Reshaping a minibinder for larval cuticle protein III/IV

The starting design is a 64-residue minibinder whose two helices lie against the strands of larval cuticle protein III/IV from Drosophila miranda. The region where the helices join meets a helix of the target.

Target sequence: NENAEVKELVNEVNPDGFKTVVSLSDGSASQASGDVHGNIDGVFEWVSPEGVHVRVAYKADENGYQPSSDLLPVAPPIPEAILKSLAWIEAHPSKE

Starting design: SLELKRKWLKRILRAMEEAEDYLRNNPGPDAEIVRRFLRFLRIQAEALEEQIEEEEKEEAEKNN

Structure prediction before any mutation:
């Protein structure tokens, strides 16, 4: 994890939004965009050592981090770790 | 605006706290995907913090 280097970083910041695209050397990638209301929508992708492609969509807004299982089961189903993360976050909302 | 960028940063930092809390309570091999997510949030937060700092400096100099 700490051995992955940033391979590509595109950061476009505009008065009405932002968009960030990040690629790491281990094959993982992320895309995020913010809107004029301060909400963030994003997607991150990871390719496991077995070659399994994982894609997780998320939102970050005034209600906190809200991952969505917009995972596309192109080959494998949603990884168990993702399901546990979703259940944990929904059961334990962030304290402010 | 800076206010909007600060709001975006606040939301990223909150998501980072939620992911860190998950990792503290759920150690194990299935946490790797969450650690990678946290890595992306950290990169995004650092990039946005740099933008905010640059704009704060520019506005301070403009009002000088």
């Amino acid at each position: 994890n700490e051995n992955a280097e940033v391979k590509e970083l595109v950061n476009e910041v505009n008065p009405d939004g932002f968009k960030t695209v990040v690629s790491l050397s281990d094959g993982s990638a992320s895309q995020a965009s913010g809107d004029v209301h301060g909400n963030i929508d994003g997607v991150f992708e990871w390719v496991s050592p077995e070659g399994v492609h994982v894609r997780v969509a998320y939102k970050a807004d005034e209600n906190g981090y809200q991952p969505s299982s917009d995972l596309l089961p192109v080959a494998p189903p949603i990884p168990e770790a993702i399901l546990k993360s979703l259940a944990w976050i929904e059961a334990h909302p962030s304290k402010e | 605006s800076l206010e909007l960028k600060r709001k975006w940063l606040k939301r990223i930092l909150r998501a980072m706290e939620e992911a860190e809390d998950y990792l503290r309570n759920n150690p194990g091999p299935d946490a790797e995907i969450v650690r990678r997510f946290l890595r992306f949030l950290r990169i995004q937060a650092e990039a946005l913090e740099e933008q905010i700092e640059e704009e704060e400096k520019e506005e301070a100099e403009k009002n000088n």

On the binder's first helix, Trp8 sits among target residues including Phe18, Gly34 and Ile40, while Arg11 hydrogen-bonds to target Gly38 and Asn39. On its second helix, Phe37 meets target Phe44, Tyr58 and Tyr65, and Phe40 covers a patch around target Val22 and Leu24. Every structure here, and every verdict on binding, comes from computation rather than measurement.

1. Problem: Does changing arginine 11 to leucine and isoleucine 43 to valine make a stronger binder? Solution: No, the predicted binding is weaker. Binder Arg11 hydrogen-bonds to target Gly38 and Asn39, which a leucine side chain cannot do, and valine offers less reach toward target Val22. Either loss could matter, but the variant cannot be placed reliably, so its contacts are unknown. We keep the starting design.

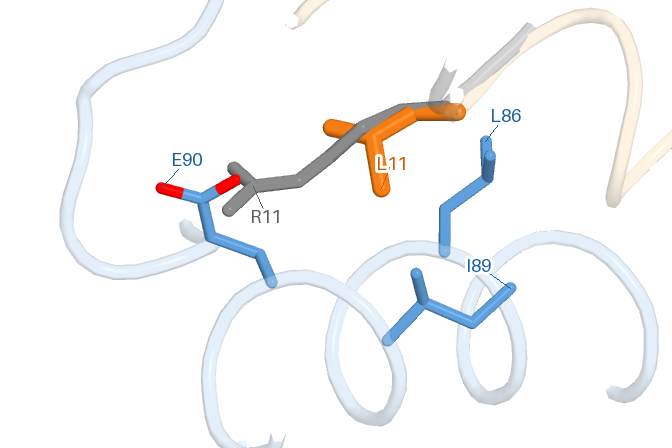
Arginine 11 to leucine, with the old binder overlaid on the new pose, the old side chain gray, the new one orange, and target Leu86, Ile89 and Glu90 blue. In every panel, a dashed line is a polar contact in that particular model; a bond that most other predictions lack is treated as absent in the text.

2. Problem: Should we prioritize glutamate 32 to phenylalanine when choosing binders to make? Solution: There is no particular reason to, as predicted binding is about the same. The glutamate rests against target Trp46, whereas the ring lies against Asn1 and Glu2 at the target's tip, perhaps just trading one modest contact for another. We leave it aside.

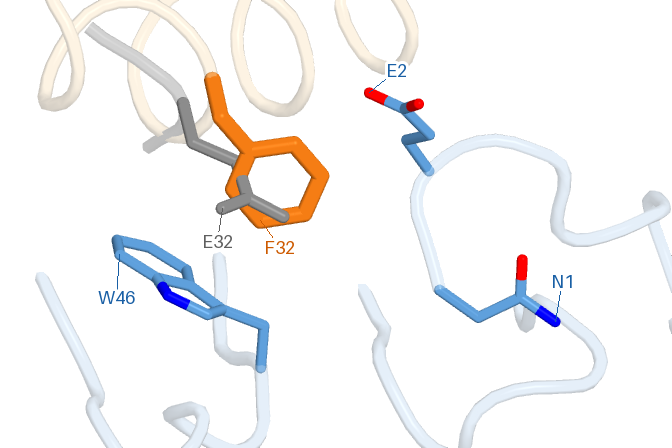
Glutamate 32 to phenylalanine, with target Asn1, Glu2 and Trp46.

3. Problem: Is affinity likely to rise or fall with lysine 7 to arginine, glutamine 51 to alanine and glutamate 54 to lysine? Solution: Likely neither; it is expected to hold. Binder Arg7 adds a hydrogen bond to the target's His37 backbone and a salt bridge to its Glu96. Binder Ala51 still touches target Val13, and position 54 has no lasting contact either way. Competition from water may make the new polar contacts worth little. Nothing is carried forward.

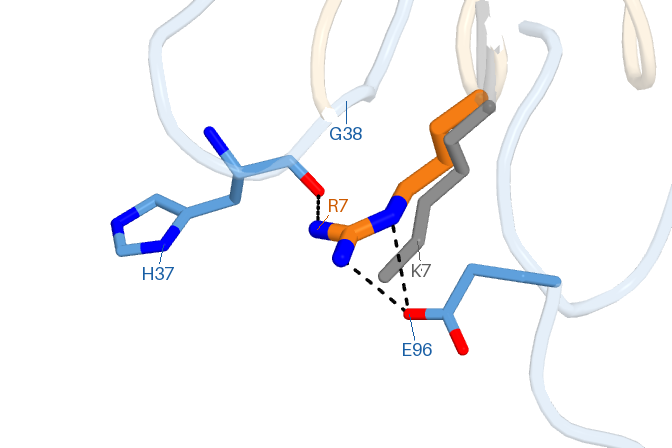
Lysine 7 to arginine, overlaid on the new pose, with target His37, Gly38 and Glu96.

4. Problem: Is it true that isoleucine 12 to tyrosine leaves binding unaffected? Solution: Yes, essentially, in the prediction. The tyrosine keeps the contact with target Ile40 and also reaches target Phe18, but binder Arg11 loses its hydrogen bond to target Asn39. Gain and loss may cancel, and the starting design stays.

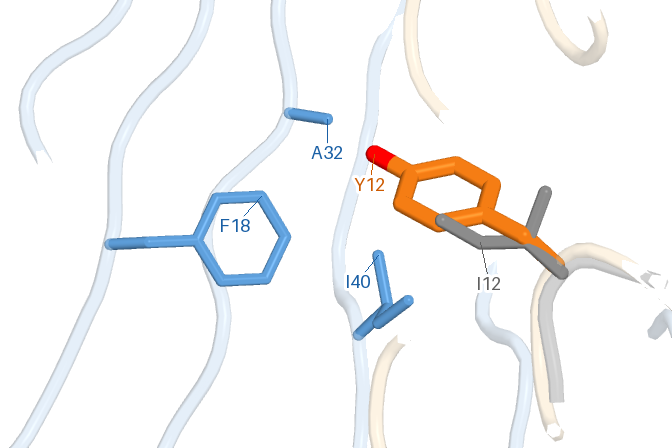
Isoleucine 12 to tyrosine, with target Phe18, Ala32 and Ile40.

5. Problem: Does phenylalanine 37 to glycine affect binding? Solution: It seems to: predicted binding improves. The ring presses against target Phe44, Tyr58 and Tyr65, while glycine only grazes Phe44, so the local contacts do not explain the gain. Removing bulk may let the binder settle differently, since its Ser1 and Lys7 gain hydrogen bonds to the target backbone at Pro15 and His37. This becomes the best design so far.

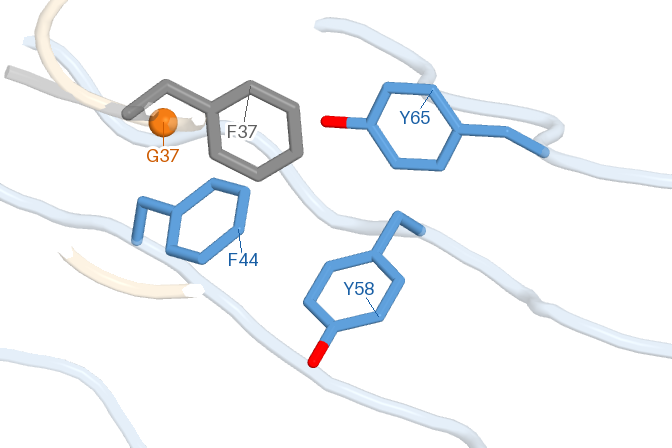
Phenylalanine 37 to glycine, with target Phe44, Tyr58 and Tyr65.

6. Problem: Is the binder improved by serine 1 to valine and arginine 14 to asparagine? Solution: It appears not; predicted binding probably worsens. Binder Val1 touches target Pro15 without the earlier backbone hydrogen bond. Binder Asn14 loses arginine's bond to the target's Glu62 backbone and only brushes its Gly64, Tyr65 and Lys95, perhaps for lack of length. Neither change is kept.

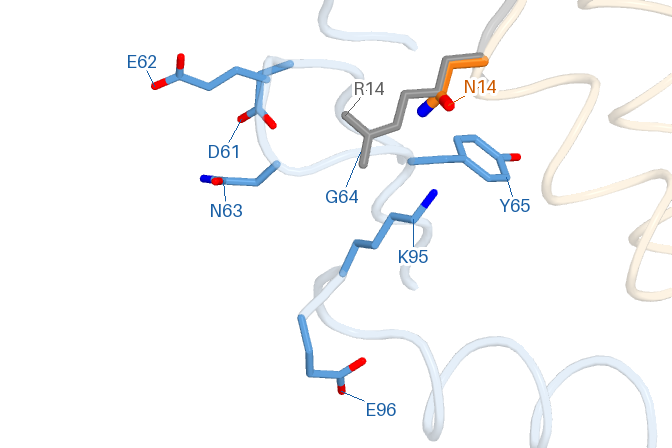
Arginine 14 to asparagine, with target Glu62, Gly64, Tyr65 and Lys95.

7. Problem: Do lysine 5 to tyrosine, alanine 19 to serine and glutamate 54 to lysine give a stronger binder? Solution: Yes, it is predicted to be stronger. Binder Tyr5 extends lysine's contact with target Val13 to the neighboring Asn14. Binder Ser19 makes a faint new contact with target Tyr65, and position 54 still has no steady partner. The ring's broader surface may help, though no change is tested alone. All three go forward.

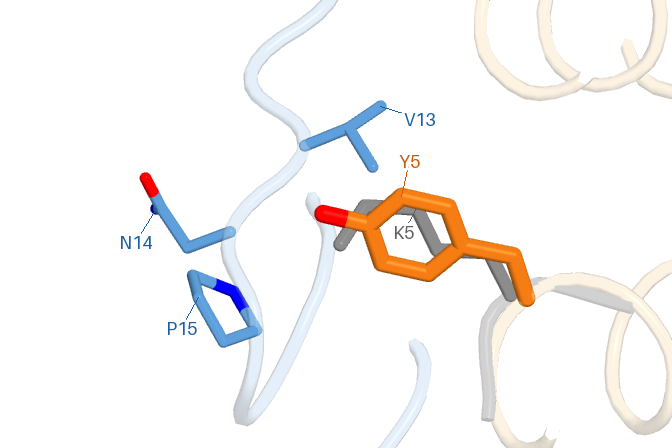
Lysine 5 to tyrosine, with target Val13, Asn14 and Pro15.

8. Problem: Should we prioritize aspartate 30 to valine with leucine 48 to methionine? Solution: Yes, computed binding rises. In the binder's loop, Asp30 by now has no steady partner, whereas Val30 lies against target Lys84 and hydrogen-bonds through its backbone to target Ser85. Binder Met48 keeps leucine's contact with target Val13 and adds target Phe18, while binder Ile43 and Ala47 reach target Leu9. Closer seating at both sites may explain the gain. Both changes join the best design so far.

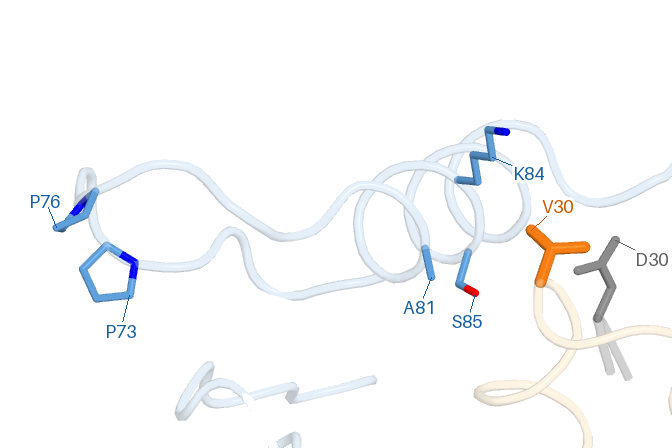
Aspartate 30 to valine, with target Ala81, Lys84 and Ser85.

9. Problem: Is the isoleucine 33 to phenylalanine variant likely to gain or lose affinity? Solution: Likely neither; modelled affinity holds. Both side chains touch target Trp46 and Val54, but the ring exchanges the target's Ser85 and Ile89 for its Val56, Leu72 and Pro76. This largely nonpolar site seems to accept either, and we retain isoleucine.

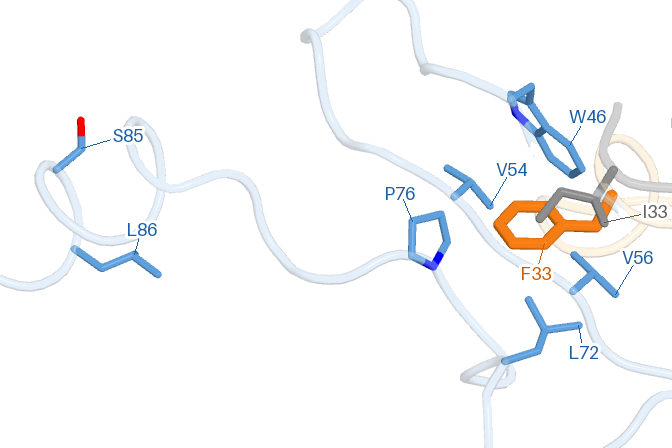
Isoleucine 33 to phenylalanine, with target Trp46, Val54, Val56, Leu72 and Pro76.

10. Problem: Would leucine 41 to tryptophan and glutamine 44 to tyrosine leave binding unaffected? Solution: No, it is predicted to drop. Both positions keep their partners, with binder Trp41 adding target Tyr58, and binder Tyr44 adding target Ala32 and a hydrogen bond to target Ser30. Yet binder Arg11 loses its bond to target Asn39, and binder Ile33 leaves target Trp46. The larger rings may disturb the fit elsewhere. We drop both.

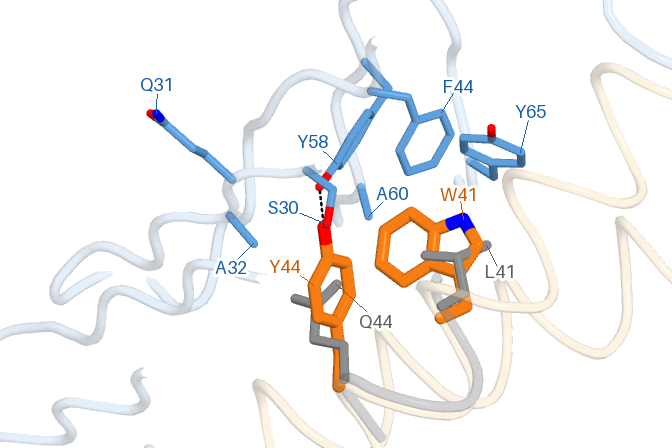
Glutamine 44 to tyrosine and leucine 41 to tryptophan, with target Ser30, Ala32, Phe44, Tyr58 and Tyr65.

11. Problem: Do alanine 15 to tryptophan, valine 30 to serine and glutamine 44 to histidine affect binding? Solution: They seem to: predicted binding weakens greatly. Binder Trp15 extends alanine's contact with target Tyr65 to target Tyr58, while binder His44 hydrogen-bonds to target Ser30 in place of Tyr58. The binder's own Ser30 still holds target Lys84 and Ser85. Crowding near the target's tyrosines is plausible, but we cannot separate the changes, and none is kept.

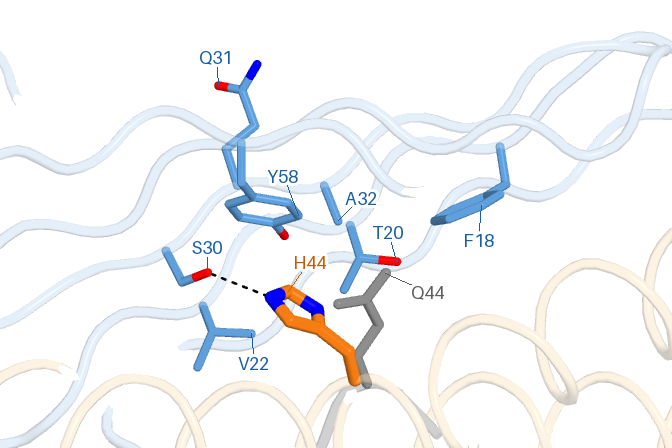
Glutamine 44 to histidine, with target Thr20, Ser30, Ala32 and Tyr58.

12. Problem: Is the binder improved by phenylalanine 40 to tryptophan and methionine 48 to phenylalanine? Solution: It appears not; computed binding is far worse. Binder Trp40 touches the same target residues as before, including Val22, Leu24 and Phe44, so its bulk finds no new partner. Binder Phe48 keeps target Phe18 but loses target Val13. One or both rings may fit poorly, and the best design so far stands.

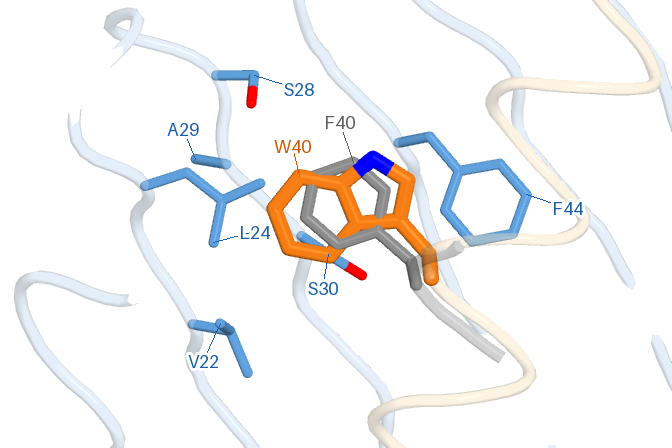
Phenylalanine 40 to tryptophan, with target Val22, Leu24, Ser28, Ala29, Ser30 and Phe44.

13. Problem: Do lysine 7 to arginine, serine 19 to alanine and aspartate 21 to glutamate make a stronger binder? Solution: No, it is predicted to bind about as well. Binder Arg7 repeats lysine's contacts with target His37 and Gly38, and binder Ala19 grazes target Tyr65 as serine does. Binder Glu21 newly reaches target Pro79. These conservative changes seem to matter little, and none is adopted.

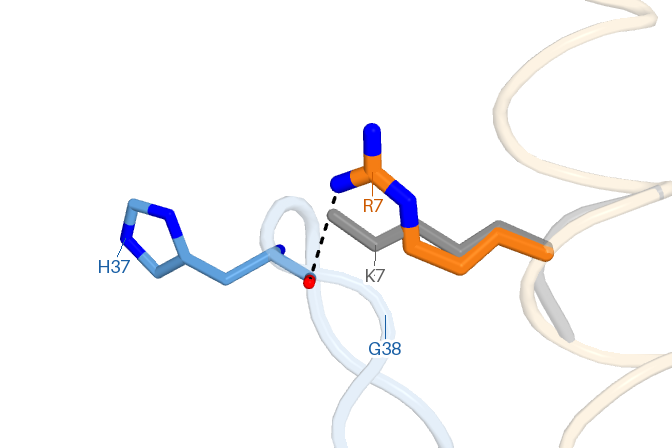
Lysine 7 to arginine, overlaid on the new pose, with target His37 and Gly38.

14. Problem: Should we prioritize tryptophan 8 to serine, arginine 14 to tyrosine and valine 34 to isoleucine? Solution: No, predicted binding falls. Binder Trp8 spreads over the target's Gly17, Phe18, Gly34, Gly38 and Ile40 and hydrogen-bonds to its Asp35 backbone; serine retains only Phe18. Binder Tyr14 loses the bond to target Glu62, and binder Ile34 gives up target Trp88 to brush target Leu72. Glycines leave room for a broad ring, so uncovering them may be costly, though the other losses could contribute. We keep none of these changes.

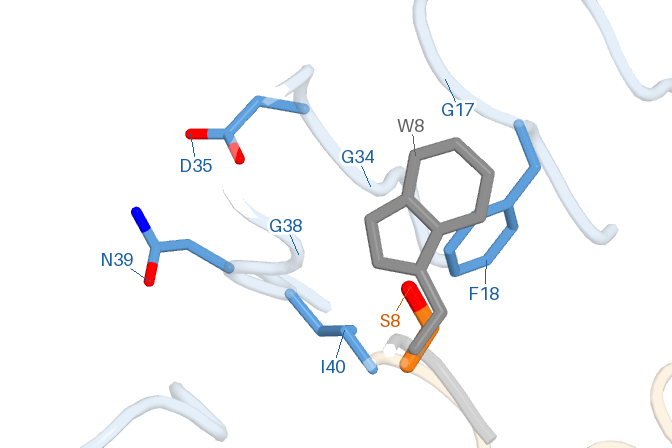
Tryptophan 8 to serine, with target Gly17, Phe18, Gly34, Asp35, Gly38 and Ile40.

The best design overall comes from round 8. It carries lysine 5 to tyrosine, alanine 19 to serine, aspartate 30 to valine, phenylalanine 37 to glycine, leucine 48 to methionine and glutamate 54 to lysine. It is predicted to bind far better than the start, with moderate confidence in the modelled interface.

Final design: SLELYRKWLKRILRAMEESEDYLRNNPGPVAEIVRRGLRFLRIQAEAMEEQIEKEEKEEAEKNN

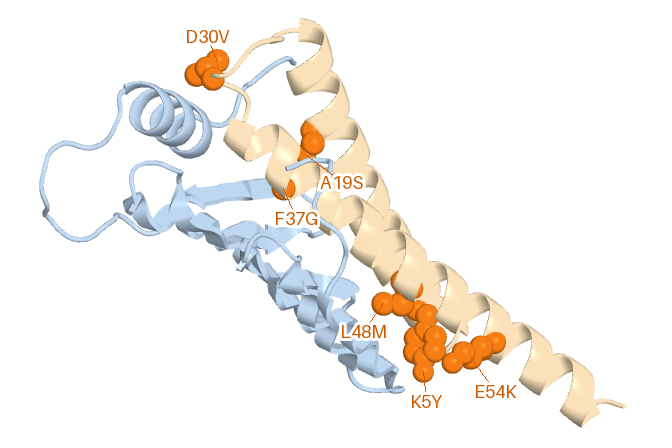
The final complex, with the target pale blue, the binder pale orange and side chains that differ from the start as orange spheres.

What does this target want? On the binder's first helix, the predictions favor a broad ring at position 8 over the target's glycine-rich patch, and long hydrogen-bond donors, Arg11 and Arg14, that reach the target backbone. On the second helix, they favor a nonpolar residue at 33 against target Trp46, phenylalanine at 40, leucine at 41, and glutamine at 44 bonding to target Tyr58. Binder Tyr5, Val30 and the flexible Met48 belong to favored combinations, though, like most of these preferences, they are not tested singly.

The one isolated gain is glycine in place of phenylalanine at binder position 37, facing the target's aromatic cluster. The predictions disfavor combinations that strip the first helix of its hydrogen bonds or put larger rings at 15, 40, 41, 44 and 48, even when those rings touch more of the target.